Mutation review of a minibinder against a Neisseria MafI family immunity protein

The target, a MafI family immunity protein from Neisseria: MKTLEKRMKALDKRIMKFGKSLEGRLDARLIESALDYIHYSERFLAFEILCTYIEDFDVRLTEQESREISFINKEFEIESTSD

The starting binder, 74 residues long: MNERMMEASARQPFTRAQAEHAVDAMLDLVRILGQLRSPESRERIEALIGVFAYRVERSFPDLYEEFLRRLAAL

Predicted complex (target, then binder):
């Protein structure tokens, strides 16, 4: 299994875990619909939709969740430049 | 999210199955637009619709035409 594939699969799991952590603060149906895009290899879209909902519904984030967003964004920037 | 990431995503061609799911996703995103209050949030979702629309039209124009028909029926 290629190292890049393993890294991207780990990123998918991080996005899934992050989205599920919002249950109770964001409608679970919105979370599920956003995370479903990961199944279609659209992890970037899934994360962008979640961030849009966080902003629009004024979801309050913990410090850890804010750092998780920063980490995931950094992973996407590294992926886009490492090709 | 920045334009560079949006452009990279837009360059990946769809399989037909992915394009079919993308049409459903675009219609869901249009419905989401109706629920958003912030201009910034709306701009973000509109950009995502644009990325999907471009990829579907480039890969499967017949599915893009189907999207337009379903959109008009909303």
């Amino acid at each position: 299994m290629k190292t890049l594939e393993k890294r991207m699969k780990a990123l998918d799991k991080r996005i899934m875990k992050f989205g599920k952590s919002l249950e109770g603060r964001l409608d679970a149906r919105l979370i599920e619909s956003a995370l479903d895009y990961i199944h279609y290899s659209e992890r970037f879209l899934a994360f962008e939709i979640l961030c849009t909902y966080i902003e629009d519904f004024d979801v309050r984030l913990t410090e850890q969740e804010s750092r998780e967003i920063s980490f995931i964004n950094k992973e996407f920037e590294i992926e886009s430049t490492s090709d | 999210m920045n334009e560079r990431m949006m452009e990279a995503s837009a360059r990946q061609p769809f399989t037909r199955a992915q394009a079919e799911h993308a049409v459903d996703a675009m219609l869901d995103l249009v419905r989401i637009l109706g629920q958003l209050r912030s201009p910034e949030s709306r701009e973000r979702i509109e950009a995502l619709i644009g990325v999907f629309a471009y990829r579907v039209e480039r890969s499967f124009p017949d599915l893009y035409e189907e999207f337009l028909r379903r959109l008009a029926a909303l």

The site is mostly helical. The binder's first helix lies against target Phe44, its second crosses target Tyr37, Tyr40, Ile49 and Tyr53, and its third covers target Leu45 and Thr52 while pairing arginines with nearby glutamates. The loop between the second and third helices meets target Asp56. All the complexes here are computed models, so every outcome is a prediction and nothing is measured. Each round mutates the binder and compares it with the reference, the best design so far.

Round one changes isoleucine 32 to valine, in the second helix, where the isoleucine rests against target Tyr53. The valine variant is predicted to bind more strongly, and it becomes the reference. Val32 keeps the tyrosine contact while the binder shifts and its Met1 leaves target Phe44. The shorter side chain may let the helix settle more comfortably.

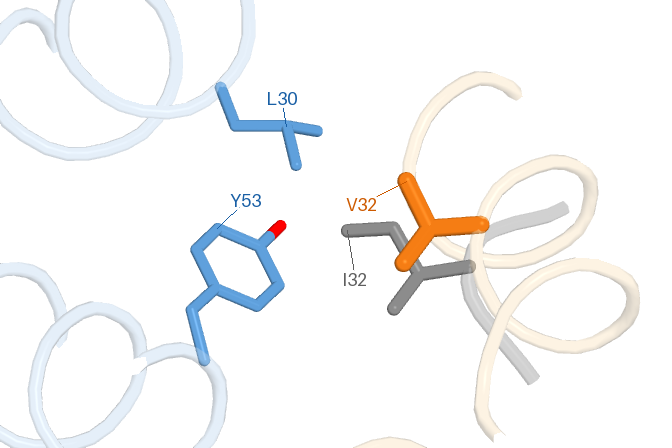
Isoleucine 32 to valine, with the old side chain in gray, the new one in orange, and target Leu30 and Tyr53 in blue. The close-ups each come from a single predicted structure, whose polar contacts are dashed; some don't hold up in repeat predictions, and the text doesn't count them.

Round two changes arginine 37 to methionine, at a loop residue whose backbone hydrogen bonds to target Asp56. The mutation is predicted to be detrimental to binding, and the reference stands. The variant cannot be placed reliably on the target. Methionine offers the same backbone, so the loss may reflect removing a positive charge near an acidic surface.

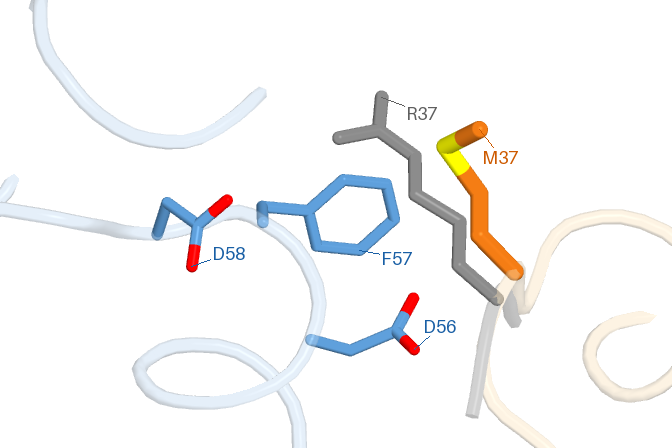
Arginine 37 to methionine, beside target Asp56, Phe57 and Asp58.

Round three changes arginine 4 to glutamate, in the first helix, where the arginine only grazes target Ser80 and Thr81. As I read the prediction, this is a non-event for binding, so Arg4 stays. Glu4 finds no lasting partner, which suggests that charge matters little at this edge.

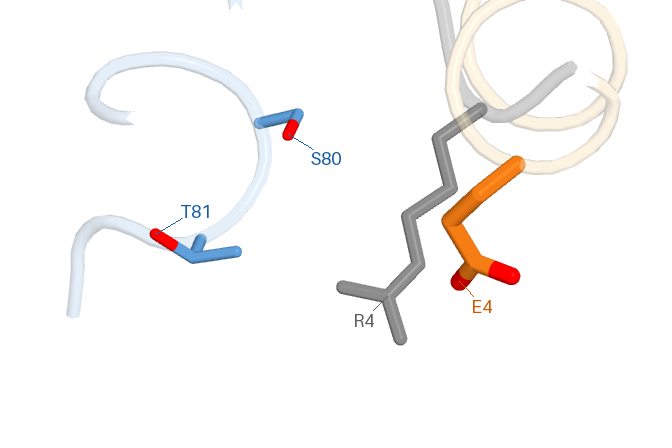
Arginine 4 to glutamate, near target Ser80 and Thr81.

Round four changes isoleucine 45 to glutamine, where the third helix sits on target Thr52. This variant is expected to bind less strongly and is set aside. Its position on the target is uncertain. A flexible, polar amide is plausibly a poor substitute for hydrocarbon packing against the threonine.

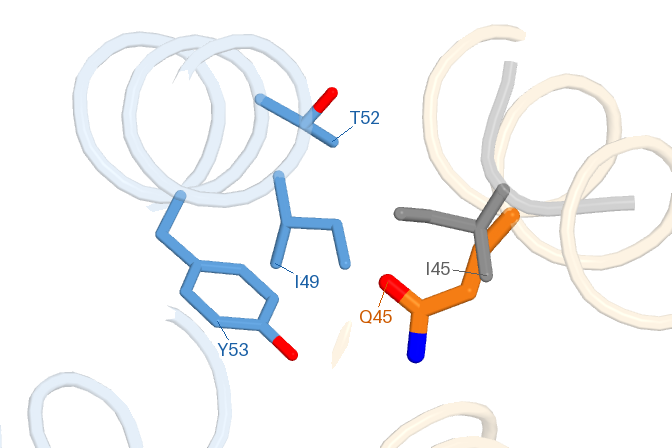
Isoleucine 45 to glutamine, with target Ile49, Thr52 and Tyr53.

Round five changes leucine 36 to isoleucine, in the loop, where the leucine lies against target Asp56 and Phe57. In this binder, the swap is predicted to harm binding, and Leu36 remains. No dependable arrangement of the complex emerges. The two residues are equal in size, so shape is the likely cause: isoleucine branches next to the backbone and may distort the loop.

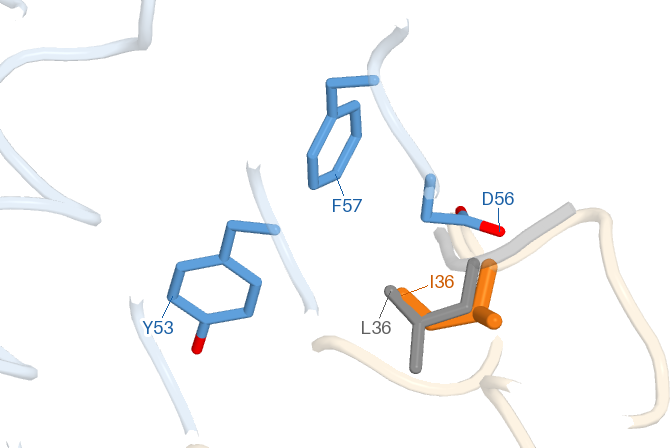
Leucine 36 to isoleucine, with target Tyr53, Asp56 and Phe57.

Round six changes isoleucine 45 to asparagine, again over target Thr52. I read the prediction as a large loss for binding, and the reference is unchanged. The model is too uncertain to assign contacts. Asparagine is polar like glutamine but shorter, so it may cover even less of the surface that isoleucine buries.

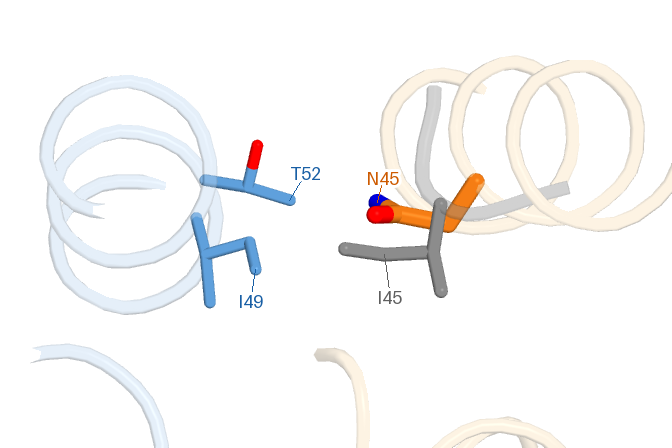
Isoleucine 45 to asparagine, overlaid on the reference's pose, with target Ile49 and Thr52.

Round seven changes arginine 37 to valine, at the loop's backbone bond to target Asp56. The valine variant is predicted to bind less strongly, so Arg37 is kept. As with methionine, the binder has no trustworthy placement. Two differently shaped hydrophobic residues both fall short, which points to the arginine's charge or polarity.

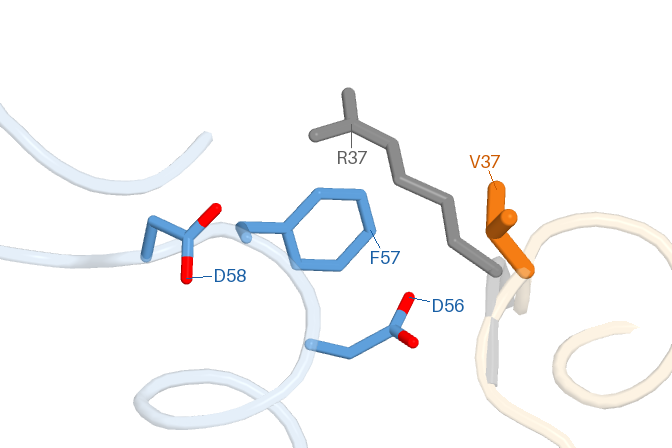
Arginine 37 to valine, beside target Asp56, Phe57 and Asp58.

Round eight changes methionine 6 to phenylalanine, where the first helix touches target Phe44. The mutation is predicted to be neutral for binding and is not adopted. The new ring makes no consistent contact, so this position seems to contribute little.

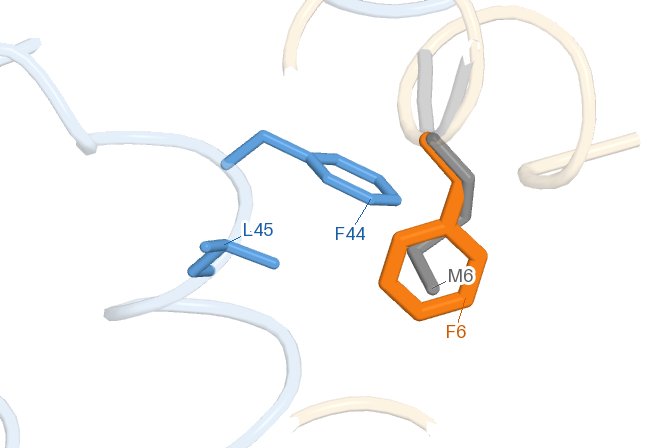
Methionine 6 to phenylalanine, near target Phe44 and Leu45.

Round nine changes phenylalanine 52 to glutamine, in the third helix, where the ring presses on target Tyr37, Glu42 and Leu45. The way I see it, this is a large predicted gain for binding, and the variant becomes the reference. Gln52 retains only the contact with target Leu45, so the contacts alone do not explain the gain. An amide may suit the neighboring hydroxyl and carboxylate better than a hydrophobic ring does.

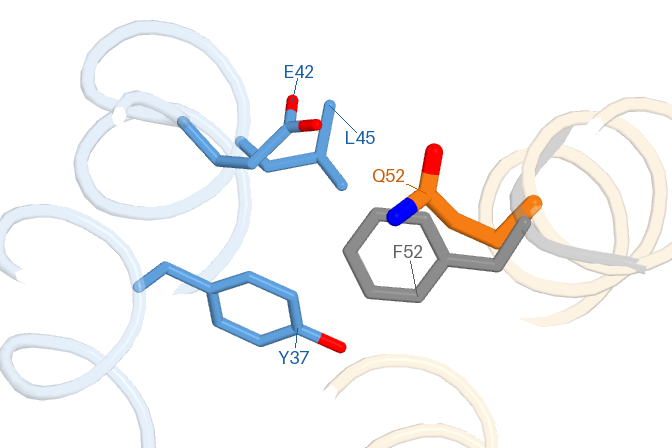
Phenylalanine 52 to glutamine, among target Tyr37, Glu42 and Leu45.

Round ten changes alanine 25 to glycine, in the second helix, where the methyl group meets target Tyr37. The glycine variant is expected to bind more strongly and is carried forward. Gly25 only brushes the tyrosine, and binder Leu48 loses its contact with target Ile49. Glycine usually costs a helix some stability, but extra room for the ring may outweigh that here.

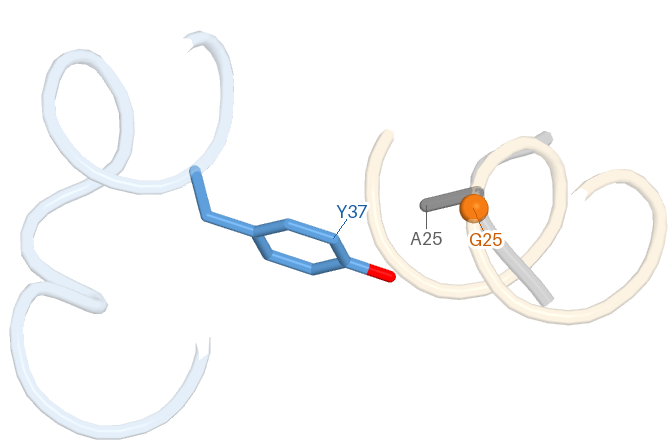
Alanine 25 to glycine, opposite target Tyr37.

Round eleven changes serine 9 to leucine, in the first helix, where the serine scarcely reaches target Glu42. The mutation is predicted to benefit binding and joins the reference. Leu9 nestles against target Phe44 and Leu45, probably burying a hydrophobic patch that the small, polar serine leaves open.

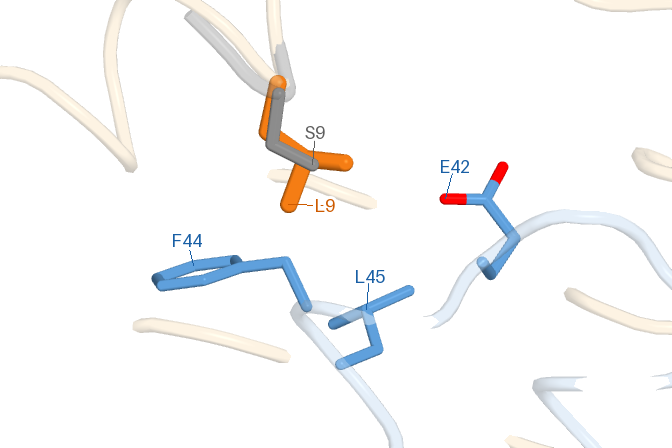
Serine 9 to leucine, with target Glu42, Phe44 and Leu45.

Round twelve changes isoleucine 45 to glutamine on the updated reference, where the isoleucine still rests on target Thr52. To my eye, this is a predicted loss for binding, and Ile45 stays. This time the contacts can be read: Gln45 merely skims target Thr52 and Tyr53, while binder Val32 picks up target Leu30. That addition apparently cannot replace the lost packing.

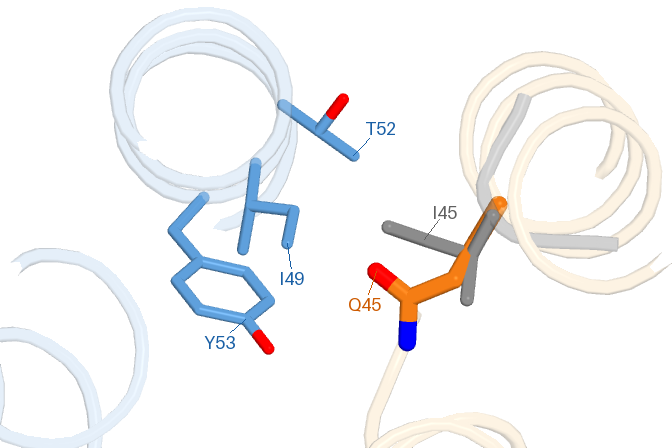
Isoleucine 45 to glutamine on the updated reference, with target Ile49, Thr52 and Tyr53.

Round thirteen changes serine 41 to asparagine, early in the third helix, where the serine touches and hydrogen bonds to target Asp56. The variant is predicted to bind about as strongly, and the reference holds. Asn41 keeps those interactions and reaches target Thr52. Binder Arg4 and Met6 gain contacts with target Ser80 and Phe44, and binder Arg44 hydrogen bonds to target Thr52, but binder Ser38 loses its bond to target Asp56. These changes may cancel out.

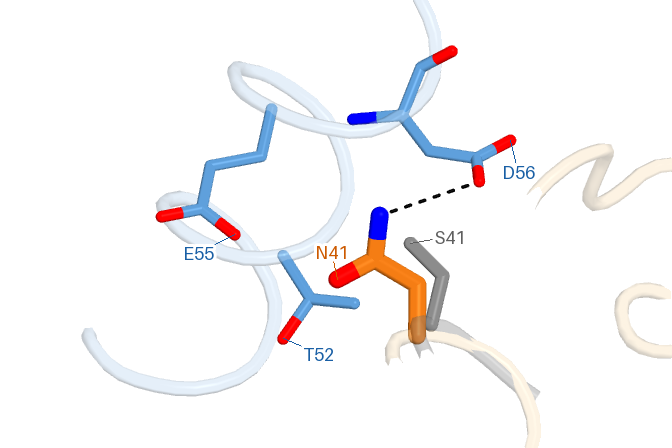
Serine 41 to asparagine, with target Thr52, Glu55 and Asp56.

Round fourteen changes phenylalanine 14 to tyrosine, at a loop position in slight contact with target Glu42. Applied to this binder, the mutation is predicted to help binding, and it is kept. Tyr14 only grazes target Glu42 and Leu45, but binder Asn2 and Met6 now meet target Phe44, and binder Met5 reaches target Glu79. The benefit may be indirect, through a better seated first helix.

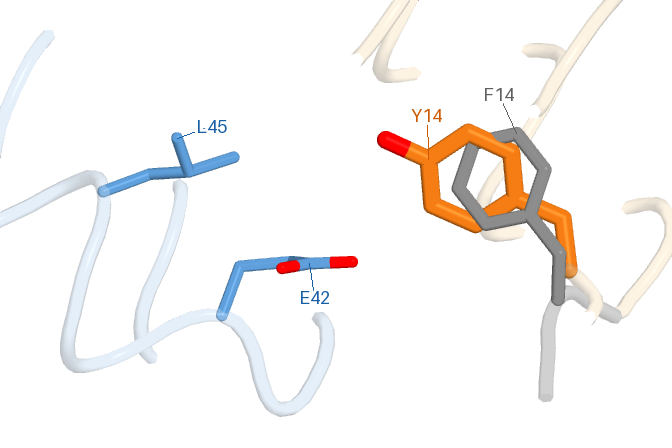
Phenylalanine 14 to tyrosine, near target Glu42 and Leu45.

Round fifteen changes methionine 5 to tyrosine, in the first helix, where the methionine lies among target Phe44, Phe76, Glu79 and Ser80. I take the predicted effect on binding to be negligible, and Met5 remains. Tyr5 keeps the first three contacts and adds a hydrogen bond to target Glu79, but gives up target Ser80, apparently an even trade.

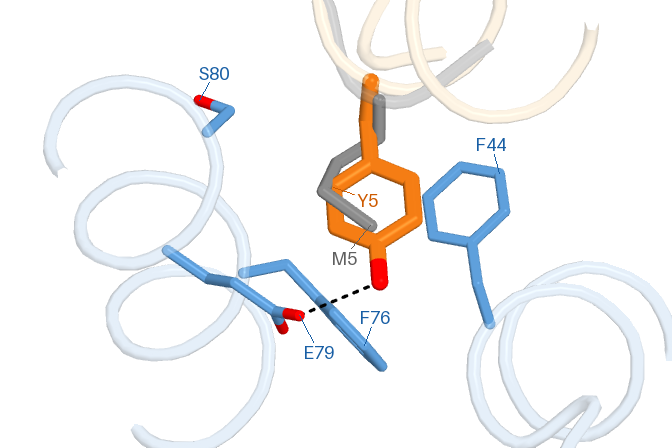
Methionine 5 to tyrosine, among target Phe44, Phe76, Glu79 and Ser80.

Round sixteen changes glutamine 52 to leucine. In the current reference, the glutamine lies against target Tyr37 and Leu45 and hydrogen bonds to the tyrosine. The leucine variant is expected to bind far less strongly and is dropped. Leu52 touches only target Leu45. Binder Leu9 and Leu48 lose target Leu45 and Glu48 respectively, although binder Tyr14 gains a hydrogen bond to target Glu42. With phenylalanine also ranking well below glutamine, polarity seems to matter here more than size alone.

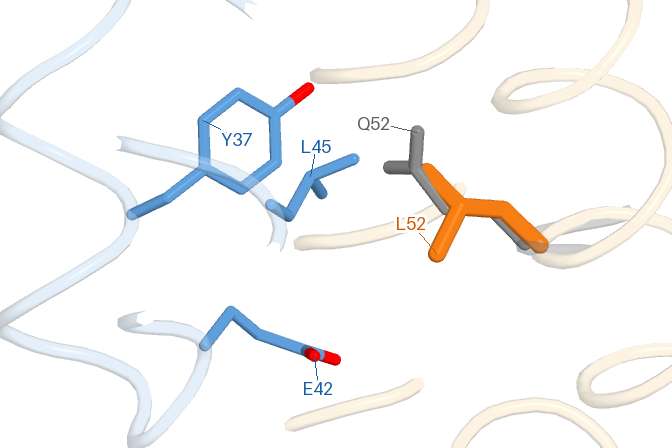
Glutamine 52 to leucine, among target Tyr37, Glu42 and Leu45.

Round seventeen changes glutamine 35 to arginine, at the end of the second helix, where the glutamine lightly touches target Asp56 and Phe57. The mutation is predicted to be neutral for binding, so Gln35 stays. Arg35 forms a salt bridge with target Asp27, and binder Arg44 settles against target Thr52. An ion pair at the rim may barely repay the cost of displacing water.

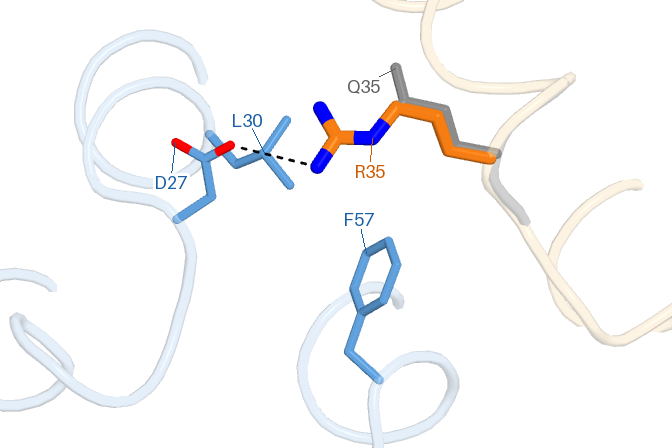
Glutamine 35 to arginine, with target Asp27, Leu30 and Phe57.

The best design overall is the reference from round fourteen, which carries Leu9, Tyr14, Gly25, Val32 and Gln52. It is predicted to bind far better than the start, and its interface is modeled with confidence.

Its sequence: MNERMMEALARQPYTRAQAEHAVDGMLDLVRVLGQLRSPESRERIEALIGVQAYRVERSFPDLYEEFLRRLAAL

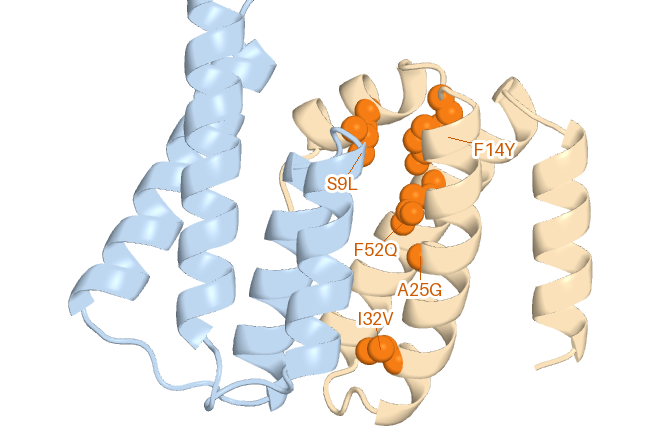
The whole final complex, with the target in pale blue, the binder in pale orange, and side chains that differ from the start as orange spheres.

The predictions favor hydrophobic side chains of the right shape along the target's helices: binder Leu9 on target Phe44 and Leu45, binder Ile45 on target Thr52, and binder Leu36 on target Tyr53, Asp56 and Phe57. Binder Leu29 and Leu48 extend that packing over target Ile49, though neither is varied here. Opposite target Tyr37 and Tyr53, the smaller options, binder Gly25 and Val32, are preferred.

Among polar groups, the models most clearly favor binder Gln52 beside target Tyr37, along with arginine at binder position 37 and tyrosine at 14. Target Asp56 is held by binder Ser41 and the backbone of residues 37 and 38, while binder Arg44 and Arg55 pair with target Glu55 and Glu42. The mutations tried at binder positions 4, 5, 6, 35 and 41 make little predicted difference, even when they add a hydrogen bond or salt bridge. The predictions argue against phenylalanine or leucine at binder position 52, polar amides at 45, isoleucine at 36, and hydrophobic replacements for Arg37.